# Nanobody substitutions at a helical surface of YlbF

The target is YlbF from Thermoactinomycetaceae, a cell fate regulator of the YheA/YmcA family, which is associated with sporulation, competence and biofilm development. The site is largely helical and mixes hydrophobic, acidic and basic side chains.

Target sequence: MKTIDMTELLSDAYDLADEINKSHEVQSYLSSQAELQEDAEAQKLIKEFQKQKELYEETKRFGIFHPNYHEAKQKIEEVQTQLRNNSAIRQFLEAEERLDQLLYQISSTIAKSVSHQIHIPIPESSTPRKQKRGMCQS

Starting nanobody: EVQLVESGGGVVQPGRSLRLSCAASGMLFFLYNMHWVRQAPGKGLEWIGNIGELGDTDYNPSLKSLVTISRDDSTNTLYLQMNSLRAEDTAIYYCARETRTDGLLLIWGKGTLVTVSS

Modelled complex:
Amino acid sequence: MKTIDMTELLSDAYDLADEINKSHEVQSYLSSQAELQEDAEAQKLIKEFQKQKELYEETKRFGIFHPNYHEAKQKIEEVQTQLRNNSAIRQFLEAEERLDQLLYQISSTIAKSVSHQIHIPIPESSTPRKQKRGMCQS
Amino acid sequence: EVQLVESGGGVVQPGRSLRLSCAASGMLFFLYNMHWVRQAPGKGLEWIGNIGELGDTDYNPSLKSLVTISRDDSTNTLYLQMNSLRAEDTAIYYCARETRTDGLLLIWGKGTLVTVSS
């Protein structure tokens, strides 16, 4: 077995990055990102949410007895629902999550392969987390 | 590229307060539930708490009176305020992003070390 120098190791790392970039997950992320950026309704909803979040936080600073607190809370929840139902936003968020899972799996595989012989702990999502009932654990 | 970068750690005396920051980039930060987690030397991960999109918070009951989590969506920054620090609060402190479908913490920062020592 020949010794691998740093130049060869870095070349192999770039080859891996190229393969990741060709993956369905990266391509879906990039295409949905571009579509989100060009979707006028999605961009309008994002700006509206940011505006309504600011207004909601202002009423919260004065306490829940502020006359406008409940109206501001209702409005932001309404816009939040519209954001979640927008197809371009939803497609982007779903693609982003799939990409996150791919990159996590790749990093975890590499770390476990190295730490198999060199004990390297991996910080991960092992405690505590909010999970949808029956979806994360079933 | 999604990144979380913690800062504000260091050496602090017992009884003092410290505020940690977590700068987020490459994401629609305002749509994510965010968490703080810590790991003391030689110990497992300990969940501190989370904050939702609308600023609602939930805390580890053992830490609830000592910590406050906040967020500033205009600067994409997550904060952890810690008060009345004790030696057992010495740890690496991480911020993490909750996944939207599974509720898992897959994206983490590099961590910032807090040492409570006289």

None of these binders has been made or assayed; all structures and binding effects are predictions. Numbering is sequential along each chain and follows no antibody scheme. Each design is built on and compared with the baseline, the best design up to that point.

## 1. F30D and L104V

Following F30D and L104V, the complex shows essentially unchanged predicted binding. In CDR1, Phe30 rests against target Ile46 and Phe49. Asp30 loses Ile46 but gains a hydrogen bond to target Gln50 and a salt bridge to Lys53, which may compensate. In CDR3, Val104 meets target Lys130. The starting nanobody remains the baseline.

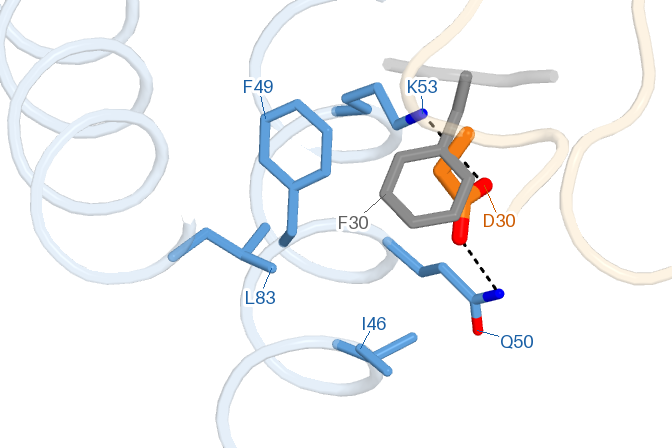
F30D, with the old side chain gray, the new one orange, and target Ile46, Phe49, Gln50 and Lys53 blue. Throughout, dashed lines are the polar contacts of just the one model drawn; only those that persist from model to model count as bonds in the text.

## 2. L28P and F30Y

Due to L28P and F30Y, the modelled interaction is undermined, and both are discarded. The original side chains cover target Phe92, Ile46 and Phe49. No reliable pose emerges, but proline may distort CDR1, and a tyrosine hydroxyl may suit this hydrophobic surface poorly.

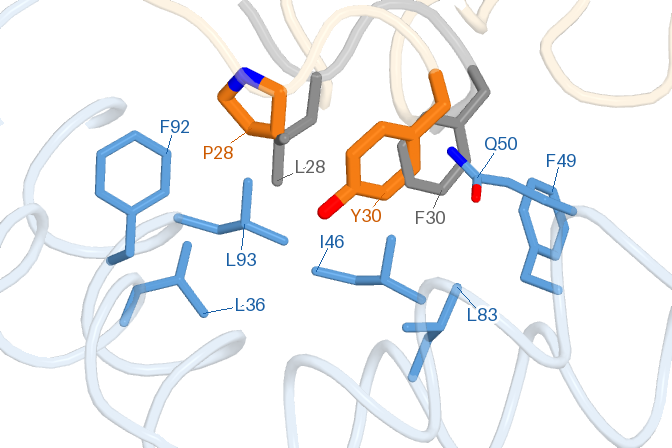
L28P and F30Y near target Ile46, Phe49 and Phe92.

## 3. D102L and G103Y

The D102L, G103Y variant is predicted to bind about as well as the baseline, which stands. Leu102 removes a negative charge beside target Glu97 and contacts Gln101 and Tyr104, while binder Tyr103 finds no lasting partner. The pose shifts and binder Ile107 leaves target Asp100, possibly offsetting any gain.

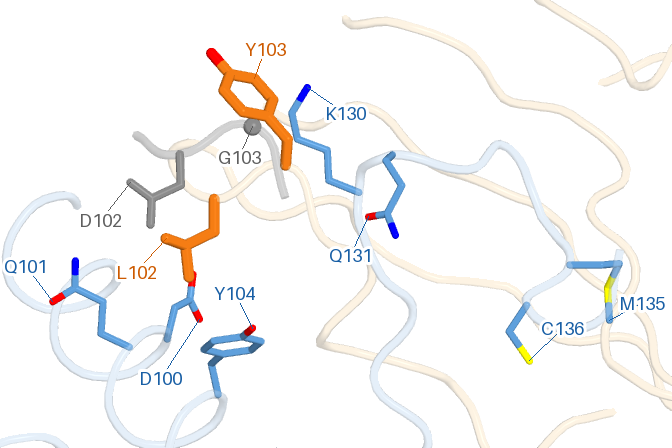
D102L and G103Y near target Asp100, Gln101 and Tyr104.

## 4. E53D and T101I

In our computational screen, E53D with T101I is predicted to leave binding about the same, and neither is kept. In CDR2, the shorter Asp53 retains hydrogen bonds to target Lys53 and Gln80 but loses the salt bridge to Arg84. Binder Ile101 cannot form threonine's hydrogen bond to target Glu97, although it lies against that residue and Gln101.

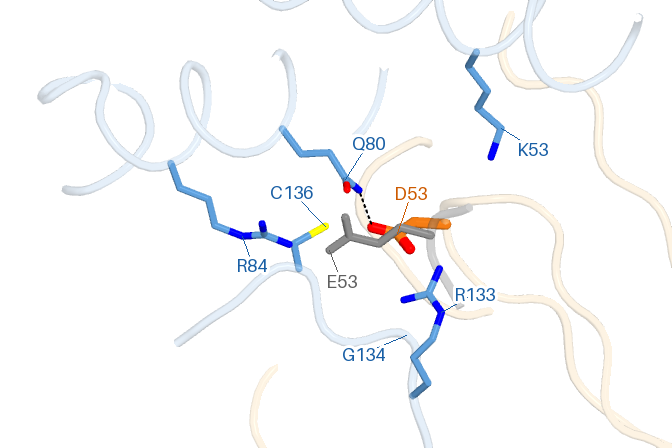
E53D near target Lys53, Gln80 and Arg84.

## 5. F30R and G103L

Predicted affinity for the F30R, G103L variant goes down, so it is set aside. Its placement is uncertain. Arginine may fit poorly against target Ile46 and Phe49, with positive Lys53 nearby, or replacing glycine may restrict CDR3.

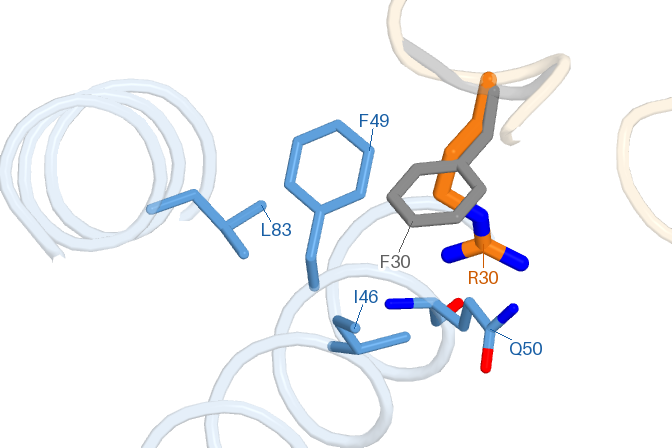
F30R, overlaid on the baseline pose, near target Ile46 and Phe49.

## 6. L28P and D58P

Taken as a pair, L28P and D58P appear to disfavor binding in the model and are dropped. Binder Leu28 normally contacts target Phe92, whereas binder Asp58 has no consistent partner. The variant cannot be placed reliably. A second decline with Pro28 casts suspicion on it, although either proline could strain the backbone.

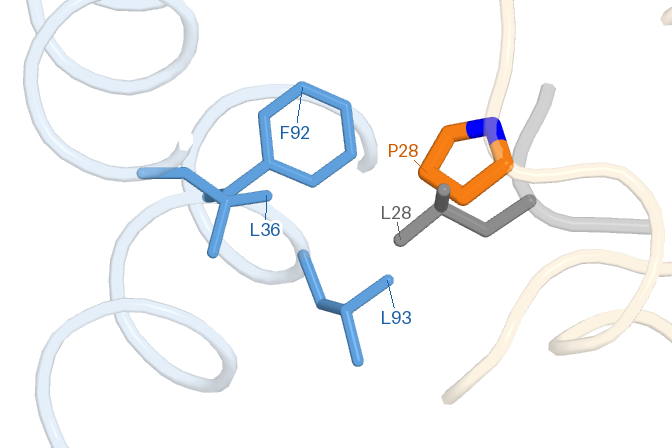
L28P near target Leu36, Phe92 and Leu93.

## 7. M27F and T101S

Following M27F and T101S, computed binding is much the same, and the baseline holds. Binder residue 27 only grazes target Glu96 in either form. Ser101 retains a hydroxyl and still hydrogen-bonds to target Glu97, so the interface chemistry changes little.

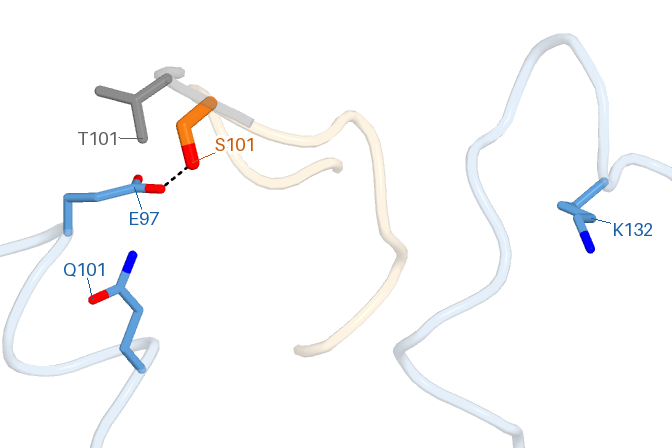
T101S near target Glu97 and Gln101.

## 8. G55D and D102L

Due to G55D and D102L, the predicted interaction is reinforced, and both enter the baseline. Where Gly55 scarcely reaches the target, Asp55 forms a salt bridge with target Lys53, despite nearby Glu57. Leu102 exchanges a likely repulsion from target Glu97 for packing against Gln101. The pose shifts, separating binder Leu54 from target Phe49 and binder Ile107 from target Asp100. Design 3 contains D102L without a gain, which hints that Asp55 matters, but neither substitution is isolated.

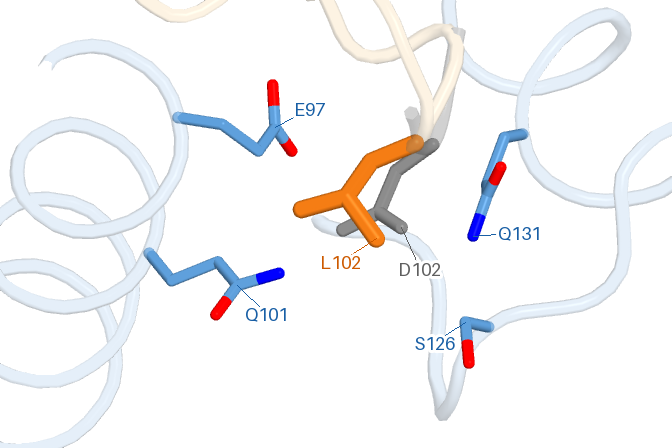
D102L near target Glu97 and Gln101, with the old binder overlaid on the new pose.

## 9. R97G and L102I

As a variant of the baseline, R97G with L102I is predicted to be a far weaker binder and is rejected. Binder Arg97 forms salt bridges with target Glu96 and Asp100, which glycine cannot supply. Their loss seems a likelier cause than reshaping the contact with target Gln101, though no dependable pose supports this.

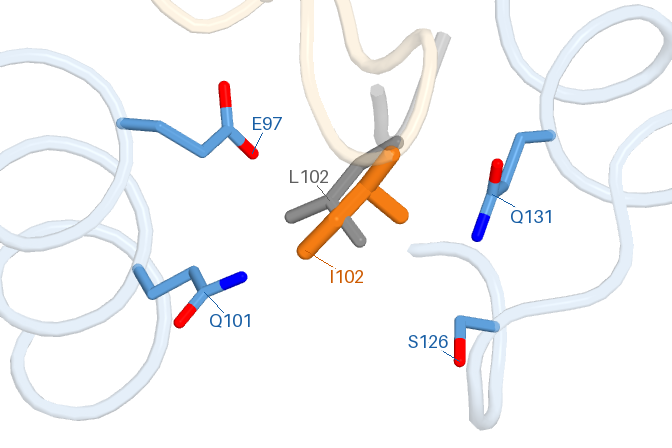
L102I, overlaid on the baseline pose, near target Glu97 and Gln101.

## 10. E53Q and R100N

In our screen, E53Q with R100N is predicted to leave binding roughly unchanged, and the baseline stays. Gln53 keeps its hydrogen bonds but loses the salt bridge to target Arg84. Asn100 removes a positive charge near that same arginine while giving up most contact with target Leu93. The lost attraction and relieved repulsion may cancel.

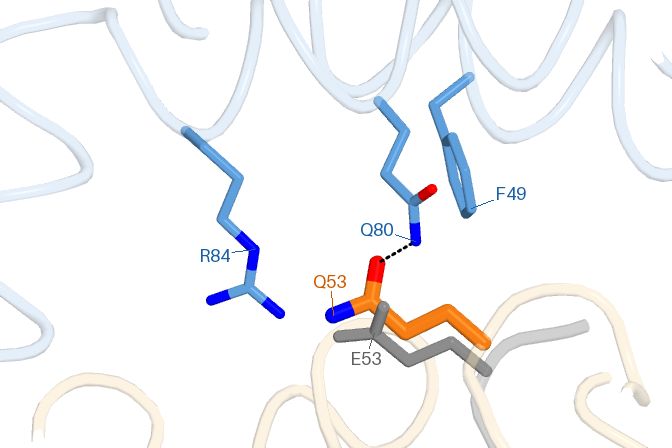
E53Q near target Phe49, Gln80 and Arg84.

## 11. E53D and L102H

Predicted affinity for the E53D, L102H variant falls, and neither substitution is retained. The pose is unresolved. Asp53 may again fall short of target Arg84, but it is tolerated in design 4, so poorer packing of histidine against target Gln101, or the combination, may be responsible.

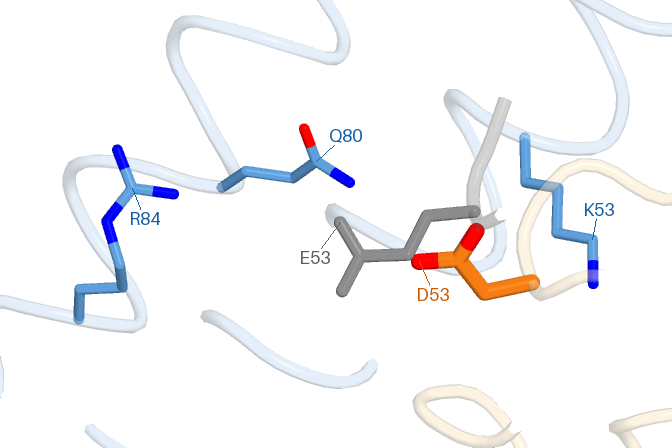
E53D beside target Lys53, Gln80 and Arg84.

## 12. T101K and L104I

Taken together, T101K and L104I appear to favor binding in the model, and both are carried forward. Lys101 gives up the hydrogen bond to target Glu97 but still lies against it, plausibly benefiting from the opposite charge. Binder Ile104 preserves leucine's contact with target Tyr104, which binder Leu102 also reaches in the shifted pose.

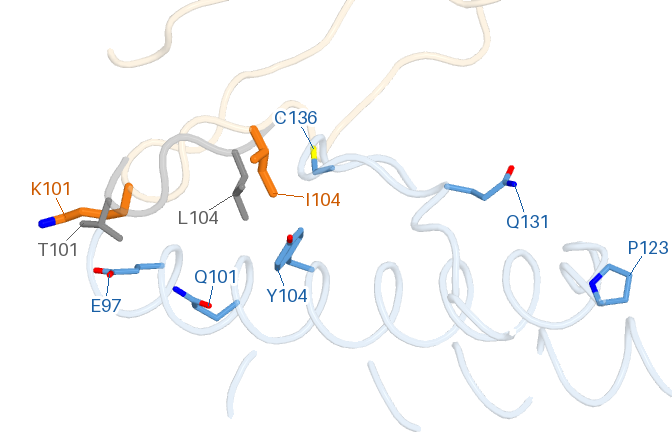
T101K and L104I near target Glu97, Gln101 and Tyr104.

## 13. Y32S and I107L

Following Y32S and I107L, predicted binding improves, giving a new baseline. Local contacts do not explain this: Tyr32's hydrogen bond and packing with target Glu96 disappear, and neither new residue steadily touches the target. The benefit may come from repositioning. Binder Arg100 now forms a salt bridge with target Glu96, and binder Val2 and Leu54 reach target Tyr29 and Gln80 respectively, although binder Leu31 leaves target Leu93.

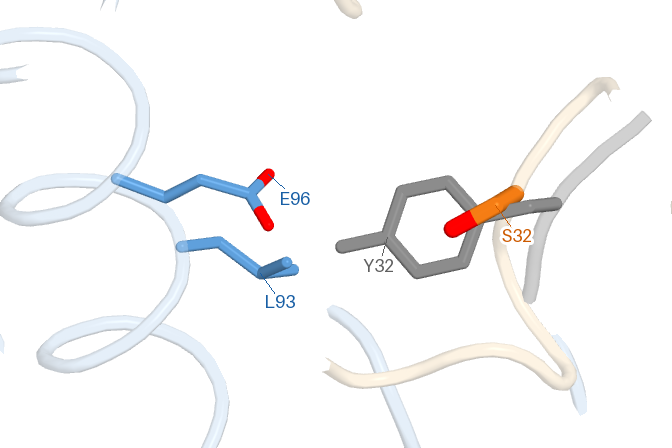
Y32S near target Leu93 and Glu96.

## 14. E53K and R100M

Due to E53K and R100M, the modelled interaction is severely undermined, and the baseline is retained. With no trustworthy pose, the explanation rests on chemistry. Lys53 would turn attraction to target Arg84 into repulsion, and Met100 cannot maintain the salt bridge to target Glu96.

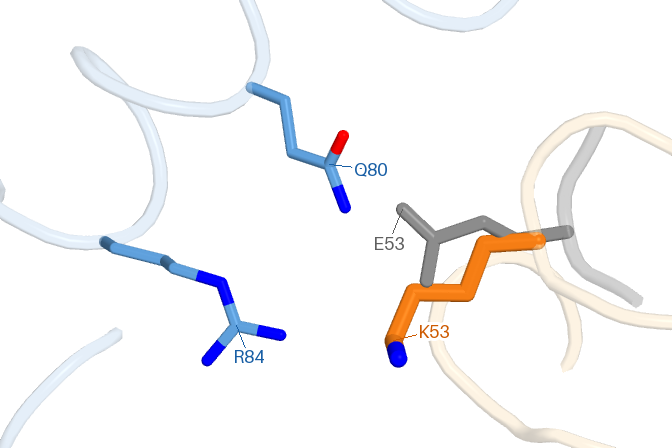
E53K near target Gln80 and Arg84.

## 15. L28G and L106D

The L28G, L106D variant is predicted to be a far weaker binder than the baseline and is discarded. Binder Leu28 nestles among target Leu36, Phe92 and Leu93, while binder Leu106 lies against target Asp100 and Tyr104. The new pose is uncertain, but glycine would vacate the hydrophobic patch, and aspartate would place one acid beside another.

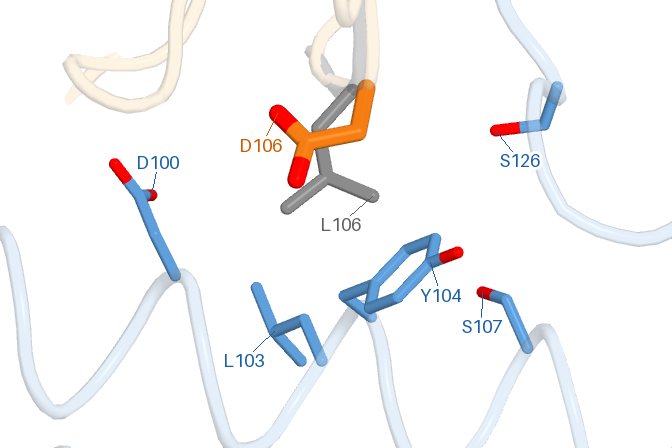
L106D, overlaid on the baseline pose, near target Asp100 and Tyr104.

## The resulting design and the target's preferences

Design 13 is the best overall and is predicted to bind far better than the starting nanobody, with moderate confidence in its modelled interface. It carries Y32S, G55D, T101K, D102L, L104I and I107L.

Final sequence: EVQLVESGGGVVQPGRSLRLSCAASGMLFFLSNMHWVRQAPGKGLEWIGNIGELDDTDYNPSLKSLVTISRDDSTNTLYLQMNSLRAEDTAIYYCARETRKLGILLLWGKGTLVTVSS

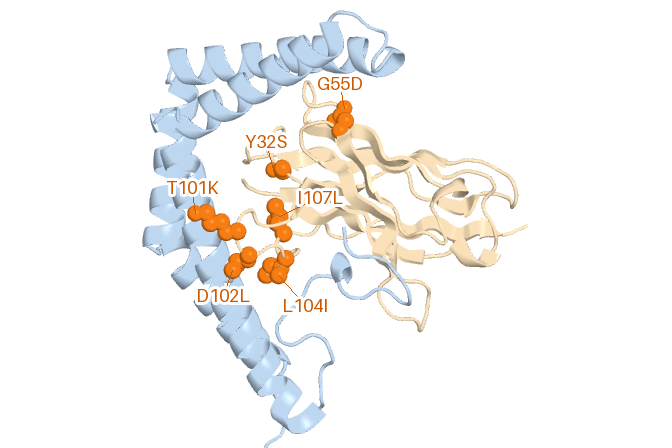
The final complex, with the target pale blue, the binder pale orange and the substituted side chains as orange spheres.

The predictions favor hydrophobic packing in two regions. Binder Leu28, Phe30 and Leu54 cover the surface around target Phe92 and Phe49, while binder Leu102, Ile104 and Leu106 gather around target Tyr104. They also favor complementary charge. Binder Glu53, Asp55 and Asp73 face target Arg84 and Lys53, and binder Arg97, Arg100 and Lys101 face target Glu96, Glu97 and Asp100. The binder has some latitude, since Asp30 and Gln53 each occur in a design with little predicted change, and position 32 needs no aromatic ring.

The predictions disfavor binders with proline or glycine at 28, a positive charge at 30 or 53, glycine in place of Arg97, or an acid at 106. Because the substitutions come in pairs, these preferences at individual positions remain inferences.